Scientist: A tyrosine sits in a loop at one end of this site on secondary thiamine-phosphate synthase enzyme from Campylobacterales, and an 82-residue minibinder is modelled against it.

The target reads: MTKITLETSYKTEMIDITEAVAHEVMRLGIRDGLCTVFTPHTTASIVLFEKTDPKLRRDFLSSLSRIAPADMNYESDDNTPAHIKATLCGPRIVVPVKDAQLYLGPWQAIFFCEFDGPRENREYVVQVIQ

The starting binder reads: SEEMLKDFLDFMSESEQKIFFAFVLKKAEEYGGVENLTPEQFLEILKEFARKDSSAEFAEYIKELTIEELLELVKKYIKENQ

In silico complex, binder last:
Amino acid sequence: MTKITLETSYKTEMIDITEAVAHEVMRLGIRDGLCTVFTPHTTASIVLFEKTDPKLRRDFLSSLSRIAPADMNYESDDNTPAHIKATLCGPRIVVPVKDAQLYLGPWQAIFFCEFDGPRENREYVVQVIQ
Amino acid sequence: SEEMLKDFLDFMSESEQKIFFAFVLKKAEEYGGVENLTPEQFLEILKEFARKDSSAEFAEYIKELTIEELLELVKKYIKENQ
């Protein structure tokens, strides 16, 4: 289990962590198995998403904002939209590992999604299970 | 021209659009109102909005825009809805 930290600079941000995860998978040296990427935060998520078209990522974020609007009267004093978005997207993904490499399609990347930034010490965990 | 403003606003929900215009009006007070904004000042307002109330993806999107043209459309829109 490897803990990785990162800094986020915006209220909402999708950070491509594919290279960091792939580097960790290769460093661990496990040739075949399941790579899990997990974030222990209630206001952040891990997703696989299309990596080449920034309009798709903007459409994704705008769609989440329609599901959990910022100007709605929520009972909580906390950032309810961030918690809802993070929960809908989920805290983890699983990617097969073959020959010590992530088995990703040509359009897929692993994104860390921030919904309540900026944050100095966001975390995610990379683990390969054989 | 109004197509540019419409395309810009289409990235935002109706509630986000309300937040955006409120943010612009509030920040513009530092410069004597929206009519007094330069394109450079408007760009800084957009960057601040991206950080505080929107996203890194919005910040990247604003790099694709003609800020001077967008500012004039925003000024016109605000004037017509006062």
């Amino acid at each position: 289990m490897t803990k990785i930290t990162l800094e986020t600079s915006y209220k909402t941000e999708m950070i491509d962590i594919t290279e960091a995860v792939a580097h960790e998978v290769m460093r661990l040296g496990i040739r075949d198995g399941l790579c899990t990427v997990f974030t222990p935060h209630t206001t952040a998520s891990i997703v696989l998403f299309e990596k080449t078209d920034p309009k798709l990522r903007r459409d994704f974020l705008s769609s989440l904002s329609r599901i959990a609007p910022a100007d709605m009267n929520y009972e909580s004093d906390d950032n309810t939209p961030a918690h809802i978005k993070a929960t809908l997207c989920g805290p983890r993904i699983v990617v097969p590992v073959k020959d010590a490499q992530l088995y990703l399609g040509p359009w897929q990347a692993i994104f860390f999604c921030e919904f309540d930034g900026p944050r100095e010490n966001r975390e995610y965990v990379v683990q390969v299970i054989q | 021209s109004e197509e540019m403003l419409k395309d810009f606003l289409d990235f935002m929900s109706e509630s986000e659009q309300k937040i955006f215009f409120a943010f612009v009006l509030k920040k513009a007070e530092e410069y004597g109102g929206v009519e007094n904004l330069t394109p450079e000042q408007f760009l800084e307002i957009l960057k601040e909005f991206a950080r505080k109330d929107s996203s890194a993806e919005f910040a990247e999107y604003i790099k694709e825009l003609t800020i001077e043209e967008l500012l004039e459309l925003v000024k016109k829109y605000i004037k017509e809805n006062q």

How do they meet?

Colleague: All structures and binding effects here are computed, not measured, and may be mistaken. That tyrosine, target Y10, lies against binder A50, R51, A56 and A59. The binder's third and fourth helices hydrogen-bond to the target backbone at K11, T12 and M14. Its first two helices reach target R58, S65 and D71. Each mutant is compared with the baseline, the best binder so far.

Scientist: What happens with R51Y and D53W, in the binder's third helix?

Colleague: The mutant comes out behind in the prediction. Like the arginine, Y51 rests on target Y10 and keeps the backbone bond to target K11, while position 53 still only grazes that lysine. Binder D10 and M12 even gain backbone bonds to target R66, so the contacts don't explain the setback.

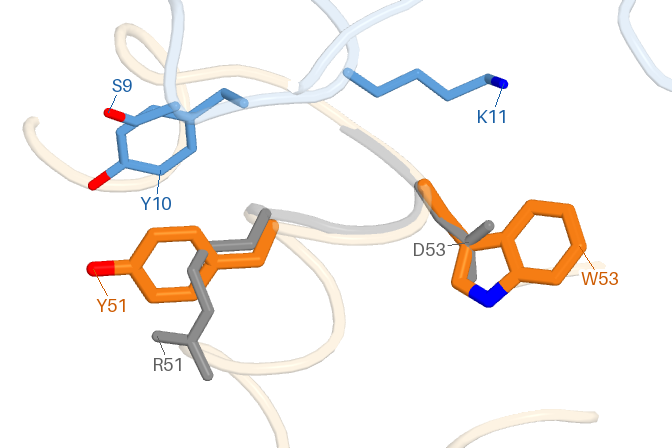
R51Y and D53W near target S9, Y10 and K11, with old side chains gray, new ones orange and target residues blue. Here and below, any dashes link polar atoms that lie close in one sampled model; the description keeps to bonds found in a majority of the models.

Scientist: And R51Y with S13T, in the loop after the first helix?

Colleague: That underperforms in silico, with no reliable placement on the target. Binder S13 only brushes target R66, whereas R51 lies on target Y10. Both mutants carrying R51Y lose ground, which casts suspicion on it, but neither isolates it.

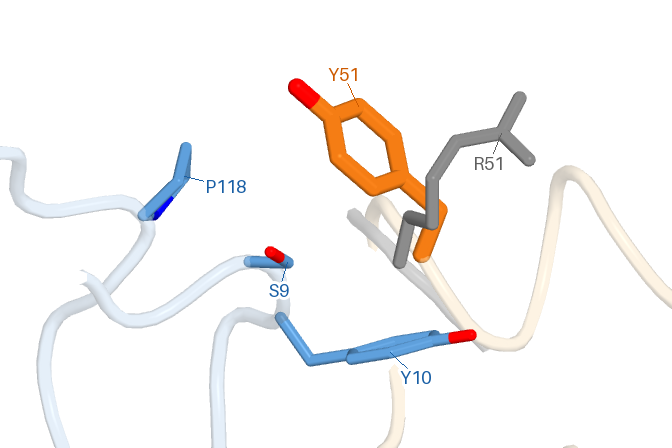
R51Y near target S9, Y10 and P118.

Scientist: How about A56S and E64D, in the fourth helix?

Colleague: They make a far poorer predicted binder, whose pose is uncertain. In the baseline, A56 nestles against target Y10 and E13 and bonds to the backbone of target T12, while E64 skims target R58. A hydroxyl may suit that snug spot badly, though the shorter acid could also matter.

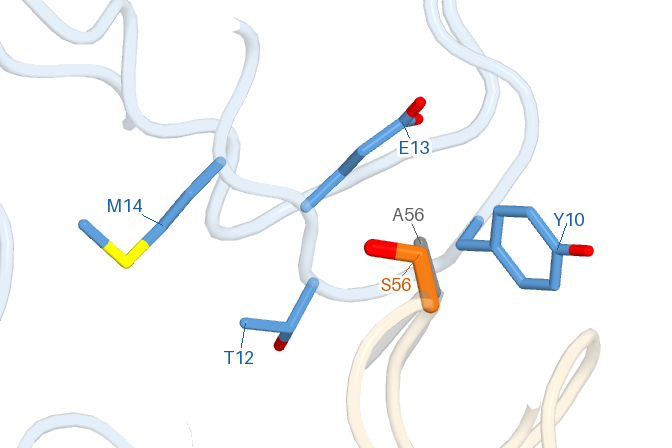
A56S among target Y10, T12, E13 and M14.

Scientist: What does D53E do alone?

Colleague: It is about level by the score. Glutamate reaches one carbon farther than aspartate, but both make only glancing contact with target K11. The starting design remains the baseline.

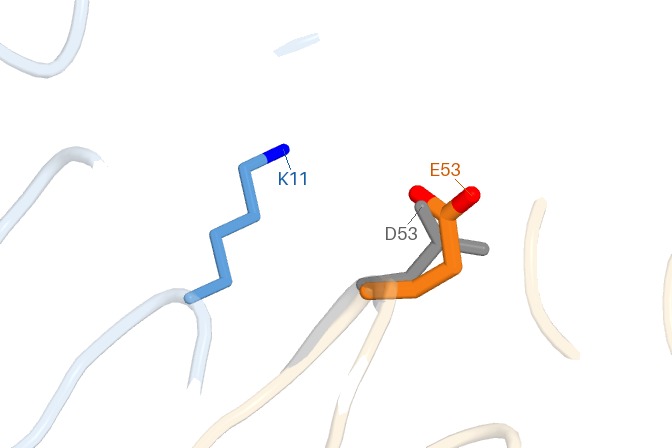
D53E beside target K11.

Scientist: What about F11H, in the first helix?

Colleague: This mutant is predicted to bind more tightly and becomes the baseline. The phenylalanine leans on target R58, whereas the histidine barely reaches target R58 and S62. Binder A50 also loses its packing on target Y10. A smaller, more polar ring may suit these polar neighbours, but no added contact accounts for the gain.

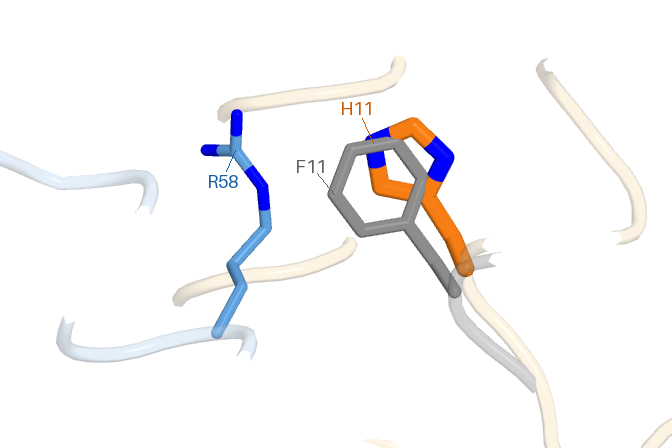
F11H beside target R58.

Scientist: Now D10N, also in the first helix, together with D53E?

Colleague: The pair outperforms the baseline in silico, and both mutations carry forward. Binder E53 now forms a salt bridge with target K11, while N10, like the aspartate before it, just brushes target R66. The bridge may help, but D53E alone made no difference earlier, so the gain could depend on N10 or on the H11 background.

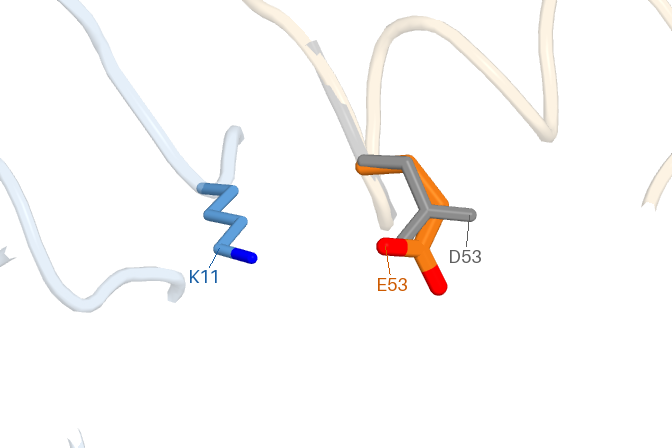
D53E next to target K11.

Scientist: Suppose H11F restores the phenylalanine, alongside S15E in the second helix?

Colleague: That is far inferior by the score. F11 settles against target R58 again. In the baseline, binder S15 hydrogen-bonds to target D71 and to the backbone of target A70 and D71. Glutamate loses those bonds and brings a negative charge close to the aspartate. Repulsion is plausible, but the mutant also undoes a favorable mutation, so the blame may be shared.

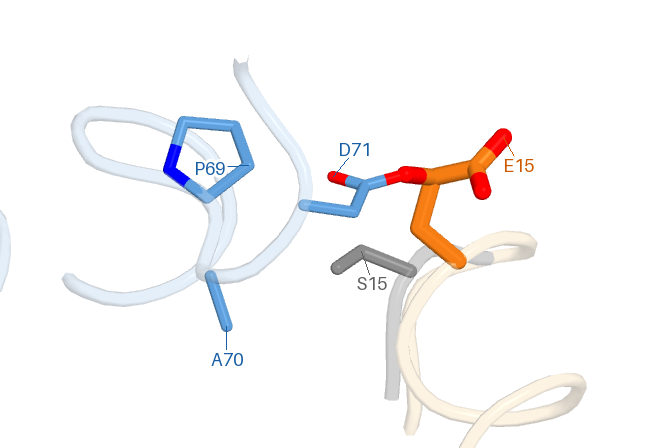
S15E near target P69, A70 and D71.

Scientist: What of E16A, next along that helix?

Colleague: It is predicted to bind much more weakly, and no dependable pose emerges. Binder E16 lies against target S65 and hydrogen-bonds to it. Alanine has neither the reach nor the side-chain oxygens for that, which suggests the bond helps anchor this helix.

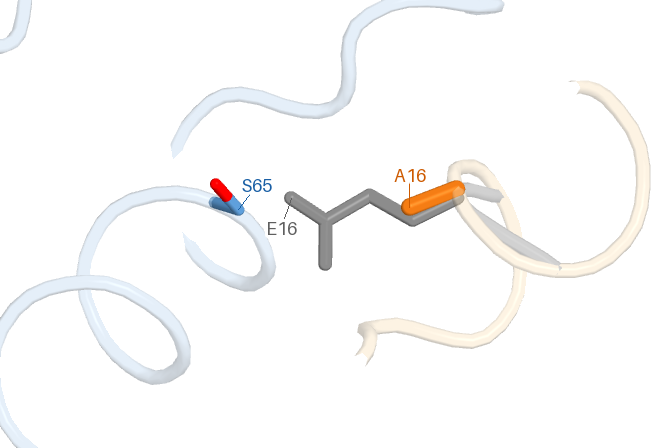
E16A near target S65, with the mutant laid onto the earlier design's pose.

Scientist: And M12H, in the first loop, with A56P?

Colleague: Those come out far behind in the prediction, without a trustworthy pose. Binder M12 hardly meets target R66, but A56 bonds backbone to backbone with target T12. Proline lacks the amide hydrogen such pairing can need and restricts the backbone, so it is the likelier cause, though its effect isn't separated from that of M12H.

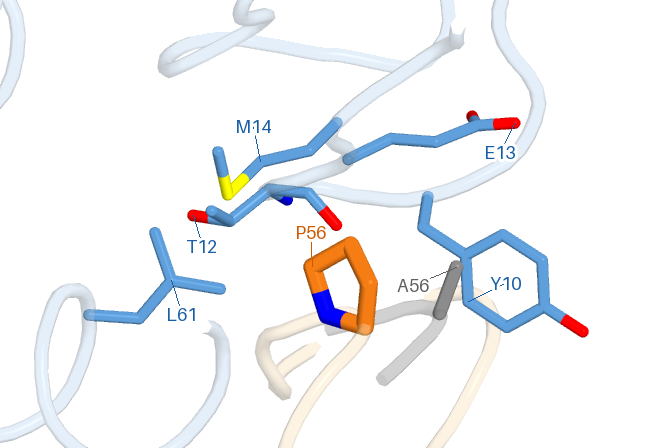
A56P among target Y10, T12, E13, M14 and L61, with the mutant laid onto the earlier design's pose.

Scientist: What does reversing a charge with K26E do, in the second helix?

Colleague: The prediction is essentially unchanged, and the baseline stays. Neither side chain keeps any lasting contact with the target, which probably explains the tolerance. Binder S15 loses its bond to the backbone of target D71, at no evident cost.

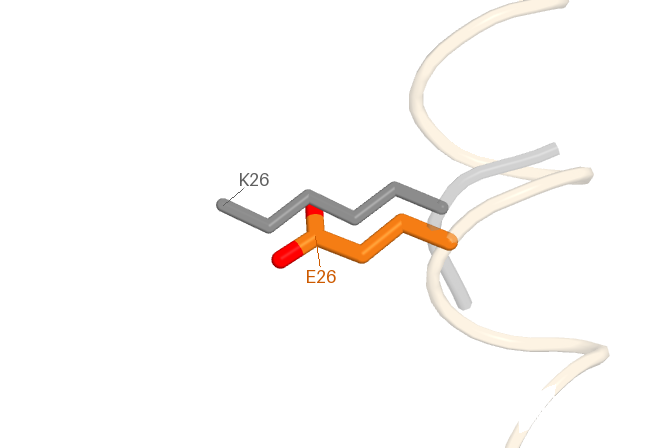
K26E, with no target residue close enough to be drawn.

Scientist: And the opposite reversal, E16R?

Colleague: It underperforms badly in silico, leaving the pose unresolved. Arginine is long and polar, but its side chain donates hydrogen bonds where glutamate accepts them. Taken with the alanine result, that suggests target S65 prefers an acceptor of about glutamate's length.

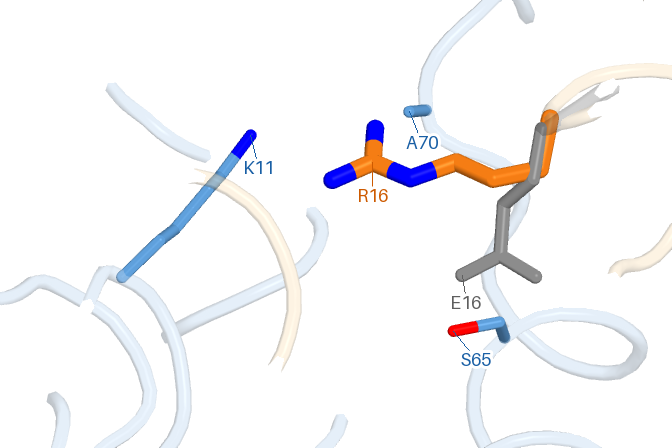
E16R near target K11, S65 and A70, with the mutant laid onto the earlier design's pose.

Scientist: How do E53A and E57D fare, in the third and fourth helices?

Colleague: Together they give a much poorer predicted binder, which cannot be placed with confidence. Alanine cannot keep the salt bridge to target K11. Binder E57 hydrogen-bonds to the backbone of target M14 and fits against target M14, R58 and L61, and aspartate may be too short to do the same. Either loss could contribute.

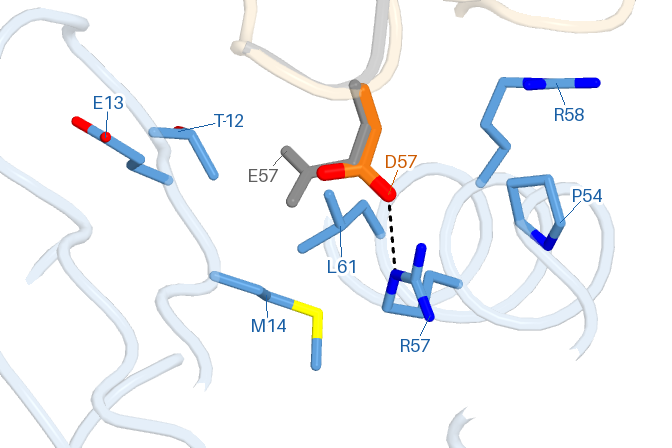
E57D with target T12, E13, M14, P54, R57, R58 and L61 around it.

Scientist: What about E64Y, farther along the fourth helix?

Colleague: It is inferior by the score. The glutamate only skims target R58, and the tyrosine makes no steady contact at all. Even a loosely placed negative charge may be useful near that arginine.

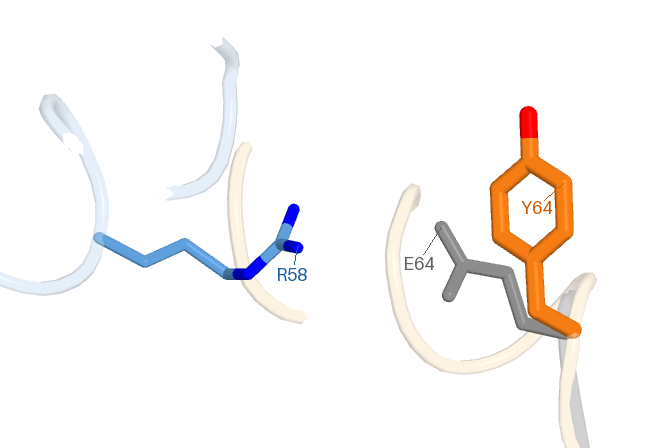
E64Y near target R58.

Scientist: And S54L, at the end of the third helix?

Colleague: This one comes out ahead in the prediction and is the new baseline. Position 54 keeps its backbone pairing with target T12 and adds another bond to it, also through the binder's backbone. Elsewhere, binder M12 gains a backbone bond to target R66, S13 packs against target S65, and K18 forms a salt bridge with target D71, while S15 gives up its bonds to that aspartate. The leucine side chain shows no packing on the target, so it may act by adjusting the binder's shape or seating.

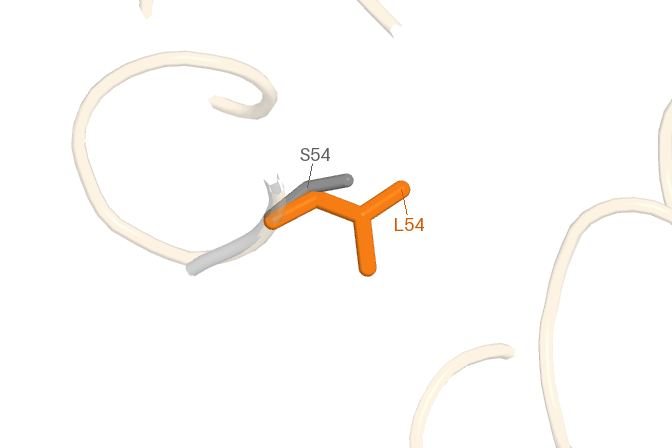
S54L, with no target residue close enough to be drawn.

Scientist: What does A56E do by itself?

Colleague: The mutant is predicted to bind far more weakly. It keeps the packing on target Y10 and E13 and the backbone bond to target T12, but sets a carboxylate beside that of target E13. Repulsion probably contributes. Mutants with serine or proline here also fall far behind, albeit with partner mutations, so the spot seems to suit a small, nonpolar residue that leaves the backbone free to bond.

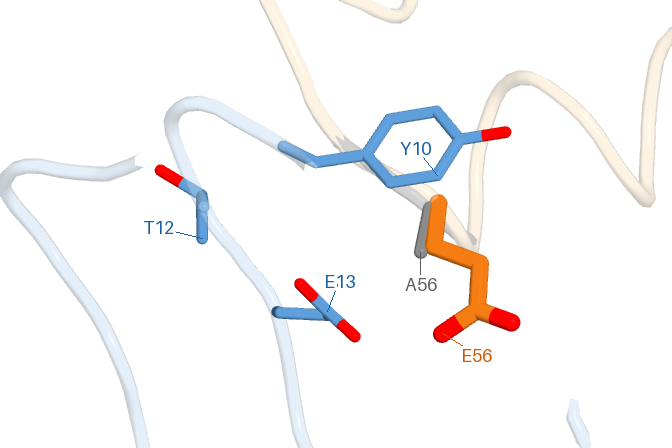
A56E beside target Y10, T12 and E13.

Scientist: How does E64L compare?

Colleague: It falls far behind in the prediction, with no convincing pose. In the current baseline, binder E64 forms a salt bridge with target R58. Leucine suits a helix but cannot pair with that charge, and losing the bridge may be why it costs more than tyrosine did when the contact was faint.

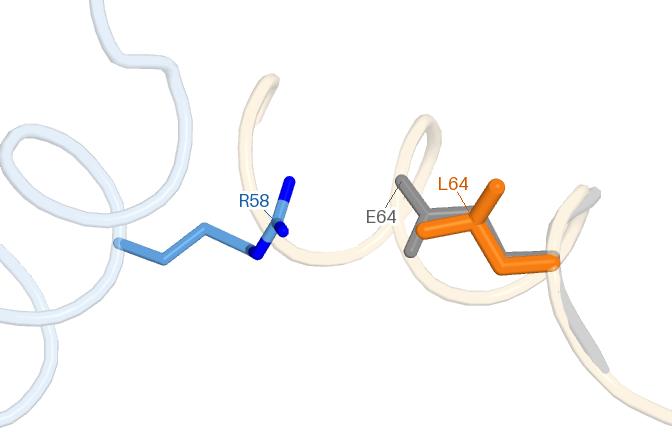
E64L near target R58, with the mutant laid onto the earlier design's pose.

Scientist: And E64K?

Colleague: It is a far poorer predicted binder, again of uncertain placement. Lysine removes the salt bridge and would bring a positive charge toward target R58. Uncharged replacements also lose ground, so the missing glutamate may matter as much as any repulsion.

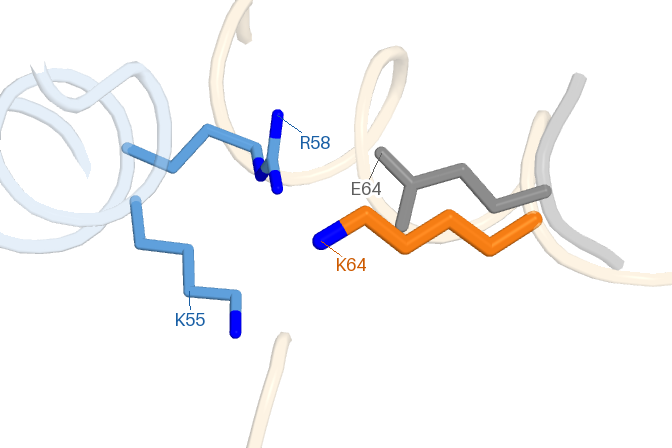
E64K near target K55 and R58, with the mutant laid onto the earlier design's pose.

Scientist: Which design is best overall?

Colleague: The one carrying D10N, F11H, D53E and S54L. It is far superior to the start by the score, and its interface is modelled with confidence.

Its sequence is: SEEMLKDFLNHMSESEQKIFFAFVLKKAEEYGGVENLTPEQFLEILKEFARKELSAEFAEYIKELTIEELLELVKKYIKENQ

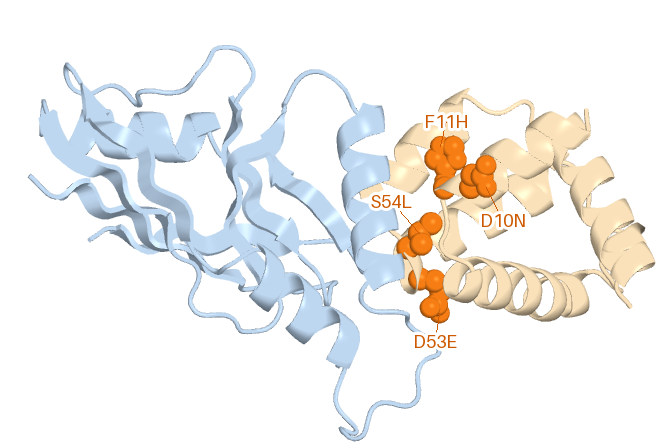
The whole final complex, with the target pale blue, the binder pale orange and side chains that differ from the start as orange spheres.

Scientist: So what does this target want from a binder?

Colleague: The predictions favor keeping the backbone bonds from binder positions 51, 54 and 56 to target K11 and T12, with R51, A56 and A59 gathered around target Y10. They favor glutamates at binder 16, for target S65, and 64, for target R58, and probably at 57, for the backbone of target M14. Near target D71, the best design uses a small hydroxyl on binder S15 and a positive charge on binder K18.

Histidine is preferred to phenylalanine at binder 11, and leucine to serine at 54, apparently for indirect reasons. Binder N10 and E53 help as a pair, although the salt bridge to target K11 is absent from the final model.

The predictions argue against an acid facing target E13, and against replacing binder E16 or E64. Less certainly, they discourage an acid facing target D71, serine or proline at binder 56, and tyrosine at binder 51.